Antibody Fv design against a Nocardioides immunity protein

The starting design was an antibody Fv that sat mainly against a helical face of its target, a contact-dependent growth inhibition system immunity protein from Nocardioides. All structures and effects described here came from structure prediction rather than measurement, and real binding may differ.

Target sequence: MERARSDMPPTPEKTPALCQFLGAYLHQDWPIEFDDEWAALDRFIEESAELASHLPIEIESALGEHHAESDLRAFLVAQGCNYVPDPDKGGYRGWLTEIARRVEATLARDNRS

Starting design: VH: QVQLQESGPGLVKPSETLSLTCAVSGYSIRSFVRLGWIRQPPGKGLEWIGSIYGSGRTHYNPSLKSRVTISVDTSKNQFSLKLSSVTAADTAVYYCAGEDDSPPGFSNWGQGTLVTVSS VL: QSVLTQPPSVSAAPGQKVTISCSGSSSNIGSHEVSWYQQLPGTAPKLLIYDDNKRPSGIPDRFSGSKSGTSATLGITGLQTGDEADYYCGTTDYAGNTVFGGGTKLEIK

Predicted structure:
Amino acid sequence: MERARSDMPPTPEKTPALCQFLGAYLHQDWPIEFDDEWAALDRFIEESAELASHLPIEIESALGEHHAESDLRAFLVAQGCNYVPDPDKGGYRGWLTEIARRVEATLARDNRS
Amino acid sequence: QVQLQESGPGLVKPSETLSLTCAVSGYSIRSFVRLGWIRQPPGKGLEWIGSIYGSGRTHYNPSLKSRVTISVDTSKNQFSLKLSSVTAADTAVYYCAGEDDSPPGFSNWGQGTLVTVSS
Amino acid sequence: QSVLTQPPSVSAAPGQKVTISCSGSSSNIGSHEVSWYQQLPGTAPKLLIYDDNKRPSGIPDRFSGSKSGTSATLGITGLQTGDEADYYCGTTDYAGNTVFGGGTKLEIK
Repeated sequence: MERARSDMPPTPEKTPALCQFLGAYLHQDWPIEFDDEWAALDRFIEESAELASHLPIEIESALGEHHAESDLRAFLVAQGCNYVPDPDKGGYRGWLTEIARRVEATLARDNRS
Repeated sequence: QVQLQESGPGLVKPSETLSLTCAVSGYSIRSFVRLGWIRQPPGKGLEWIGSIYGSGRTHYNPSLKSRVTISVDTSKNQFSLKLSSVTAADTAVYYCAGEDDSPPGFSNWGQGTLVTVSS
Repeated sequence: QSVLTQPPSVSAAPGQKVTISCSGSSSNIGSHEVSWYQQLPGTAPKLLIYDDNKRPSGIPDRFSGSKSGTSATLGITGLQTGDEADYYCGTTDYAGNTVFGGGTKLEIK
């Protein structure tokens, strides 16, 4: 049985920014397009600033709902994530926390200019 | 010059809610990466209570998080702390603080306000 | 019992130098930048060092910071009586929590 396009599960309506970032920017071929995962995030912020600004709240909610790394991985892979964080450097929890920090630093810089 | 100033009742009864406001002048609170509340029991060290970010995200000290609410009112350039169900152990000097992205760290602090929890 | 360990006190004479240590783990100091705060008696803390080793504007260069592995060090040279204060290290852990050391009282004889 064949499907017309990727069968990524629909985003839960409460994490639309995370779903868009993971599915559209950290897709299966992301390393061809981006030098690293941060370049992917920068592009998402550049192209969809308003949507990206919701990432920190969505991430906080996701981290509150998924405590174990295996639960986080399953949730994020279901959103289309093909990036695998180093488990020795904080895993998915540490990586998502850093995403939120980077978005928040960008918002603060934008509000100063 | 940036100034932060805590305000609120200095005496709170046990089991009630401690409520403080931090007024920010000389700088938009939206320009801070994060805004925080830190407390210091008399003669003791600093304890981070929680933070709120420009995104609206809140993150609380796990030992307190069920009792903490931090919120922001950008139109008044203020943010607030509510700490519910207080006991004598919550007696402390309470500081509000802000972190801008250069330098990282709490770069601006209020003068602090003592809150005593007593009957 | 602080997540970050500092000596409770250090002392020295005017003009001397001291170092204050801050010991953590791979989940905090080993993963994130360290800041240092000075708290003069009866006042609020003031940011003294950020980003491991940088000084905010207005902090003299006799204050220095360094980090190696999971430990950080604050150095103060040319000690003055006005340096008598409590000093705190701070950082962020993997979960985004802010953590402080227990503080070090610097006494100037």

Numbering runs sequentially along each chain, and binder residues are marked VH or VL. VH made most of the initial contacts. In CDR-H1, VH Tyr27, Arg30 and Ser31 hydrogen-bonded to target Asn111 and Arg112, while VH Val33 rested on target Glu104 and Ala108. CDR-H2 covered target Pro56, Glu60 and Glu104, and VH Asp101 in CDR-H3 formed salt bridges with target Arg109 and Arg112. VL Tyr94 lay against the target loop at Lys89 and Gly90. Each step was compared with the template, the best design up to that point.

Step 1. With VH Ser55→Asp and VH Arg57→Gln, computed binding went down sharply. VH Ser55 had hydrogen-bonded to target Glu104, and VH Arg57 had formed salt bridges with both target Glu60 and Glu104. The variant could not be placed reliably on the target. Removing a positive charge and adding a negative one beside two glutamates probably created repulsion, though neither swap was tested alone.

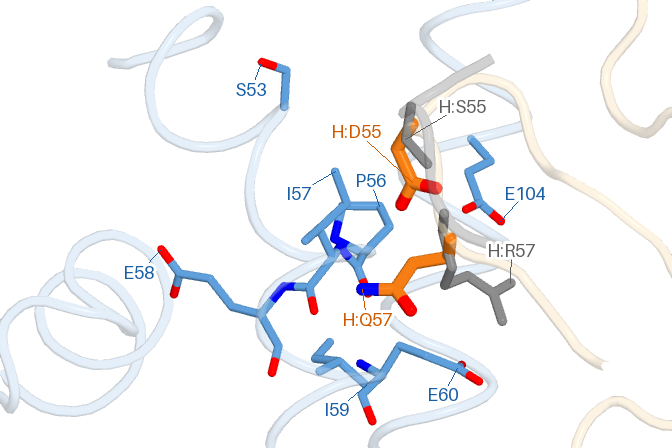
VH Ser55→Asp and Arg57→Gln are overlaid on the template's pose near target Pro56, Glu60 and Glu104, with old side chains gray, new ones orange and target residues blue. These views use one predicted model apiece and draw its polar contacts as dashes; only those that persist from model to model count as bonds in the text.

Step 2. VH Asp100→Trp and VH Asp101→Lys were predicted to destabilize the complex severely. VH Asp100 had only grazed target Arg112, but VH Asp101 had paired with both Arg109 and Arg112. No dependable binding pose emerged. Trading two acids for a bulky ring and a positive charge was likely a poor match for these arginines.

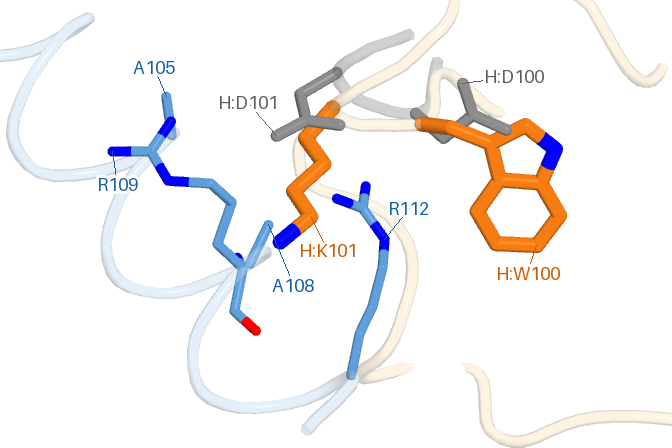
VH Asp100→Trp and Asp101→Lys are overlaid on the template's pose near target Arg109 and Arg112.

Step 3. The variant with VH Tyr27→Lys and VH Tyr53→Asn underperformed in silico by a wide margin. VH Tyr27 had hydrogen-bonded to target Arg112, and VH Tyr53 had rested against target Glu104. The variant's position was too uncertain to assign contacts. Losing both rings may have removed useful packing, and the lysine may have repelled target Arg112.

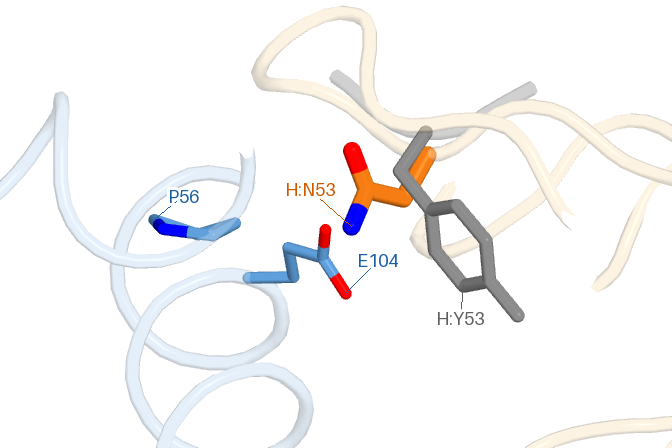
VH Tyr53→Asn is overlaid on the template's pose near target Pro56 and Glu104.

Step 4. VL His32→Phe and VL Tyr94→Ile raised computed binding greatly, and the variant became the template. VL His32 had made no consistent contact, whereas the phenylalanine packed against target Thr97 and Arg101. VL Tyr94 had lain on the target loop; the isoleucine instead met helical Arg93 and Gly94, with a backbone hydrogen bond to Thr97. Together the swaps seemed to seat VL on the helix, where glycine leaves room for close nonpolar packing.

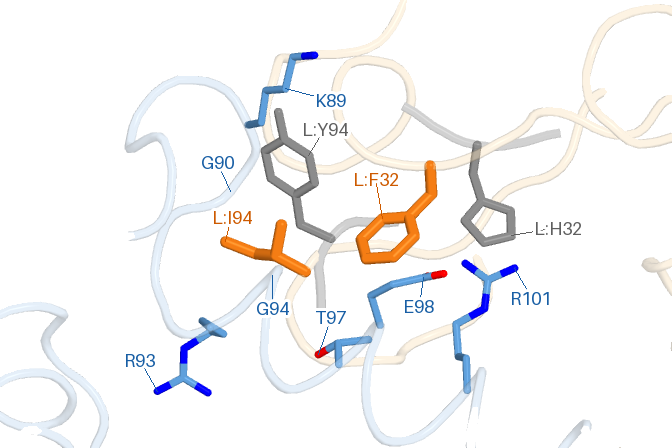
VL His32→Phe and Tyr94→Ile are shown with target Lys89, Gly90, Arg93, Gly94, Thr97 and Arg101.

Step 5. VH Gly54→Asn underperformed the template in silico and was not kept. The glycine had hardly touched target Glu104, while the asparagine hydrogen-bonded to its backbone and packed against Glu104 and Leu107. However, VH Ser55 lost a backbone hydrogen bond to target Glu104, VL Phe32 lost contact with target Arg101, and VL Ile94 with target Gly94. These losses may have outweighed the local gain.

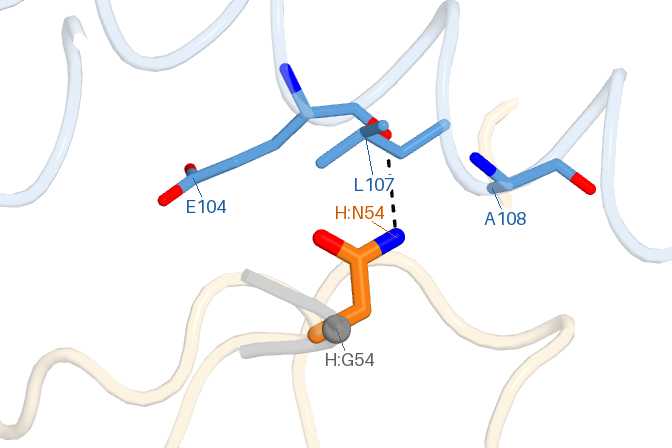
VH Gly54→Asn is shown with target Glu104, Leu107 and Ala108.

Step 6. Together, VH Pro104→Arg, VL Ser31→Ala and VL Ala95→Asn were predicted to stabilize the complex, and all entered the template. Where the proline had lacked any regular contact, VH Arg104 formed a salt bridge with target Glu98 and lay against target Arg101 despite their like charges. VH Glu99 gained a salt bridge to that same Arg101, perhaps offsetting the repulsion. VL Asn95 turned a faint contact with target Arg93 into a hydrogen bond, while VL position 31 stayed peripheral. The new polar pairings plausibly explained the gain, but no swap was isolated.

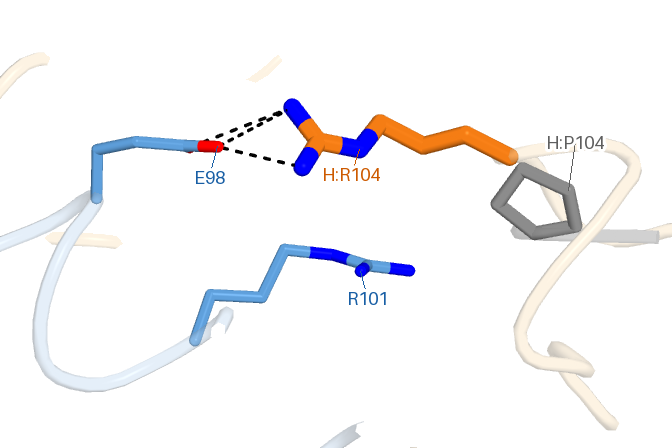
VH Pro104→Arg is shown with target Glu98 and Arg101.

Step 7. After VH Gly54→Lys, VH Arg57→Glu and VL Ala31→Arg, computed binding fell steeply. VH Arg57 had bridged target Glu60 and Glu104, while the other two positions had made only glancing contacts. The model found no convincing pose. As in step 1, an acid in CDR-H2 probably faced the target's glutamates, although the two long, basic side chains may also have interfered.

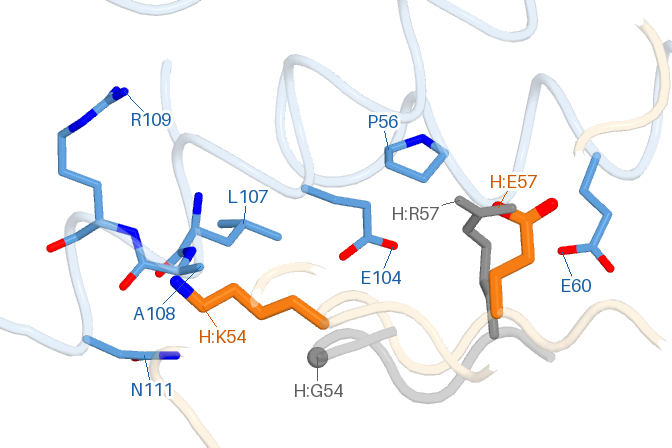
VH Gly54→Lys and Arg57→Glu are overlaid on the template's pose near target Glu60, Glu104 and Leu107.

Step 8. VH Tyr27→Phe and VL Asn95→His left computed binding about level, and the template stayed. VH Phe27 lost the hydrogen bond to target Arg112 but still packed against it. VL His95 likewise touched target Arg93 without the asparagine's hydrogen bond. Neither bond appeared essential when a ring could lie against the arginine.

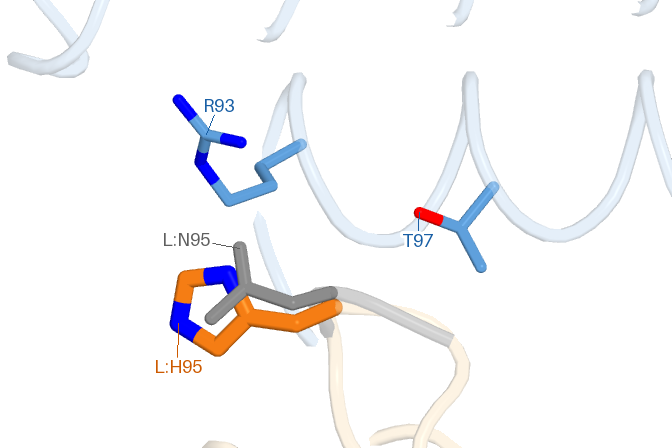
VL Asn95→His is shown with target Arg93 and Thr97.

Step 9. VH Thr58→Gln, VL Phe32→Leu and VL Asn95→Leu were predicted to destabilize the complex. VH position 58 remained only marginally in contact with target Glu60. VL Leu32 merely brushed target Gly94 and Thr97, which the phenylalanine had covered, and VL Leu95 gave up the hydrogen bond to target Arg93 with little packing in return. The looser VL fit was the likely cost, despite some added VH contacts.

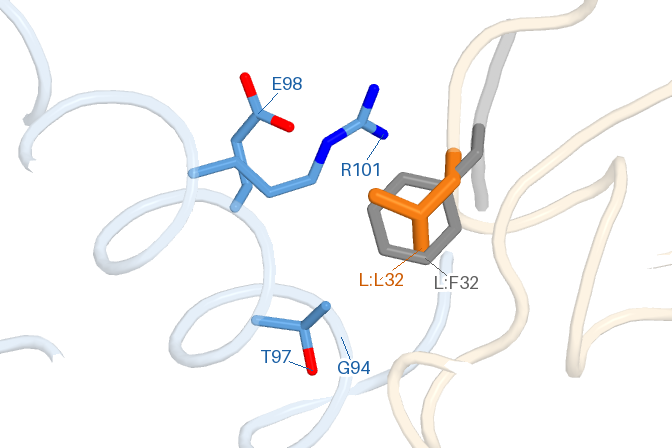
VL Phe32→Leu is shown with target Gly94, Thr97, Glu98 and Arg101.

Step 10. Combining VH Phe32→Thr, VH Tyr53→Arg and VH Asp101→Gly sent computed binding far down. VH Phe32 had scarcely reached target Ala108, but VH Tyr53 had packed against target Glu104, and VH Asp101 had touched target Ala105 and paired with Arg109. The variant had no trustworthy placement. Losing that salt bridge echoed step 2, though removing two rings could also have unsettled the binder's loops.

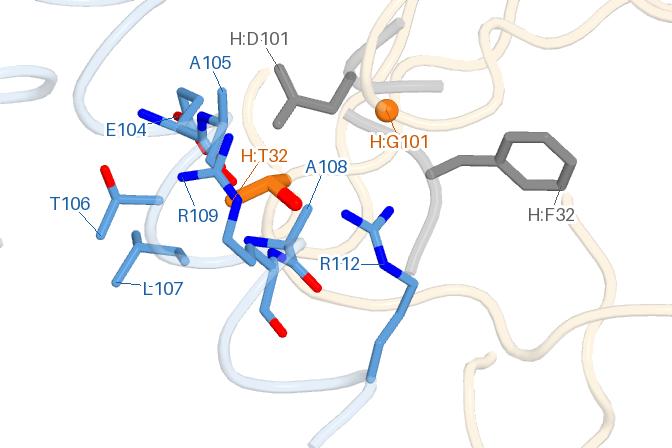
VH Phe32→Thr and Asp101→Gly are overlaid on the template's pose near target Ala105, Ala108 and Arg109.

Step 11. The combination of VH Gly54→Asn, VH Arg104→Pro and VL Ala31→Ser underperformed in silico. VH Asn54 again reached target Glu104 and Leu107, and VL position 31 remained at the fringe. The proline gave up the salt bridge to target Glu98, and VH Arg57 lost its bridge to target Glu60. Those missing charge pairs probably accounted for the decline.

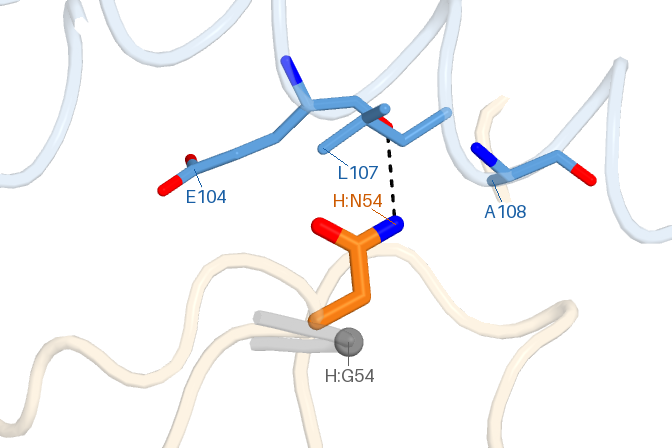
VH Gly54→Asn is shown beside target Glu104, Leu107 and Ala108.

Step 12. With VH Tyr53→Ser and VL Phe32→Leu, computed binding went down. The serine replaced ring packing on target Glu104 with a hydrogen bond, while the leucine lost hold of target Gly94 and Thr97. VH Arg57 also lost its salt bridge to target Glu60. As in step 9, leucine seemed a poor substitute for a flat ring, although it was never tried alone.

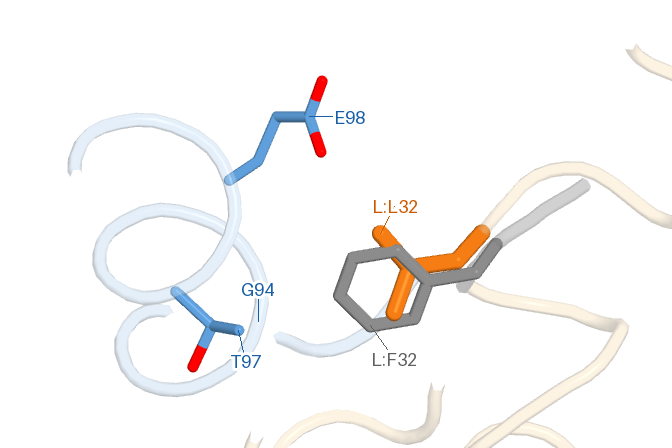
VL Phe32→Leu is shown with target Gly94, Thr97 and Glu98.

Step 13. VL Phe32→Tyr and VL Ile94→Val were predicted to make the complex less stable. The tyrosine kept the ring's packing and added a hydrogen bond to the backbone of target Gly94, and the valine retained the isoleucine's contacts. These local contacts did not explain the result. Farther away, VH Ser55 lost its backbone hydrogen bond to target Glu104 and VH Arg57 its bridge to target Glu60, possibly reflecting a shift of the whole Fv.

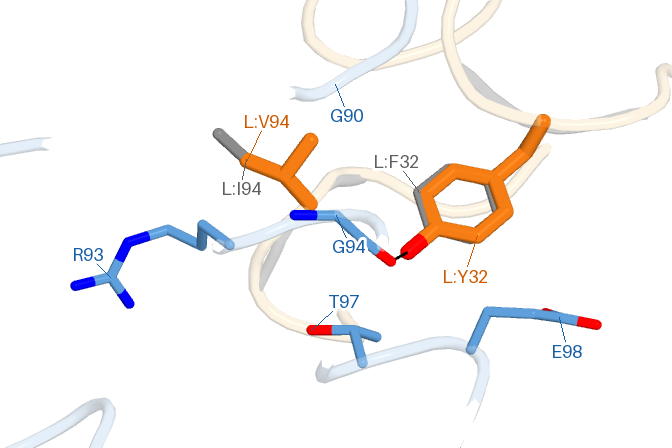
VL Phe32→Tyr and Ile94→Val are shown with target Gly90, Arg93, Gly94 and Thr97.

Step 14. VH Gly54→Asn, on its own, outperformed the template in silico and was kept. The asparagine again supplied what glycine could not: a hydrogen bond to the backbone of target Glu104 and packing against Glu104 and Leu107. VH Ser55 still lost its backbone bond, but unlike in step 5, the VL contacts held. This variant differed from that of step 11 only in having VH Arg104 and VL Ala31, so the swap's value apparently depended on that background, most plausibly on the arginine.

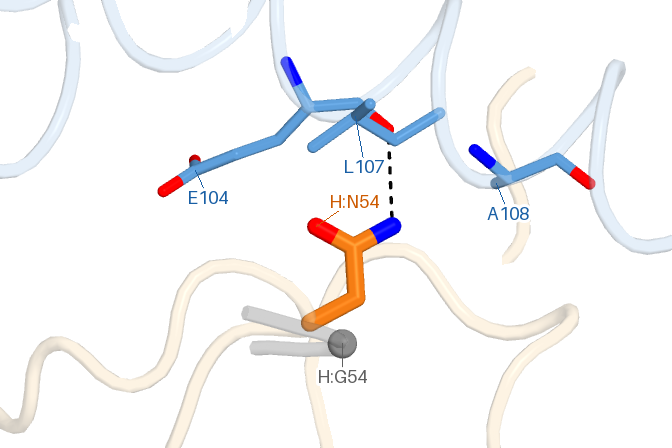
VH Gly54→Asn is shown with target Glu104, Leu107 and Ala108.

The design from step 14 was the best overall. It had a confidently predicted interface and far outperformed the start in silico, carrying VH Asn54 and Arg104 with VL Ala31, Phe32, Ile94 and Asn95.

Final design: VH: QVQLQESGPGLVKPSETLSLTCAVSGYSIRSFVRLGWIRQPPGKGLEWIGSIYNSGRTHYNPSLKSRVTISVDTSKNQFSLKLSSVTAADTAVYYCAGEDDSPRGFSNWGQGTLVTVSS VL: QSVLTQPPSVSAAPGQKVTISCSGSSSNIGAFEVSWYQQLPGTAPKLLIYDDNKRPSGIPDRFSGSKSGTSATLGITGLQTGDEADYYCGTTDINGNTVFGGGTKLEIK

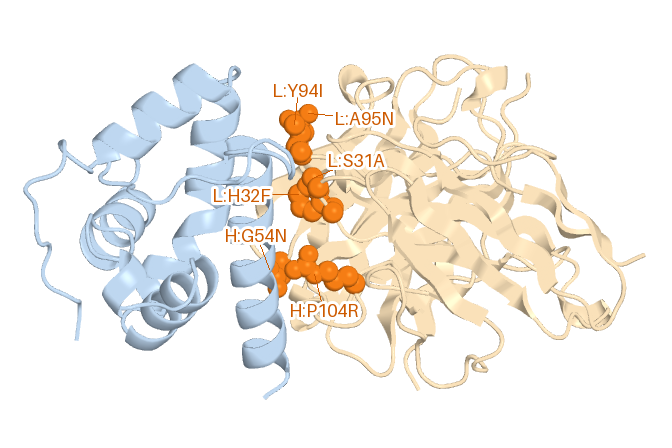
The whole final complex is shown with the target pale blue, the binder pale orange and the side chains that differ from the start as orange spheres.

The predictions favored matching charges across the helical face: VH Arg57 at target Glu60 and Glu104, VH Arg104 at target Glu98, VH Glu99 at target Arg101, and VH Asp100 and Asp101 at target Arg109 and Arg112. They also favored nonpolar packing around target Gly94 and Thr97, supplied by VL Phe32 and Ile94, and rings at VH positions 27 and 53. Asparagine or histidine at VL position 95 suited target Arg93, while asparagine at VH position 54 helped only with VH Arg104 and VL Ala31 present. Judging from swaps mostly made in groups, the changes to avoid were acids facing target Glu60 and Glu104, loss of VH Asp101, and smaller replacements for the interface rings. An extra hydrogen bond did not reliably raise computed binding when contacts elsewhere were lost.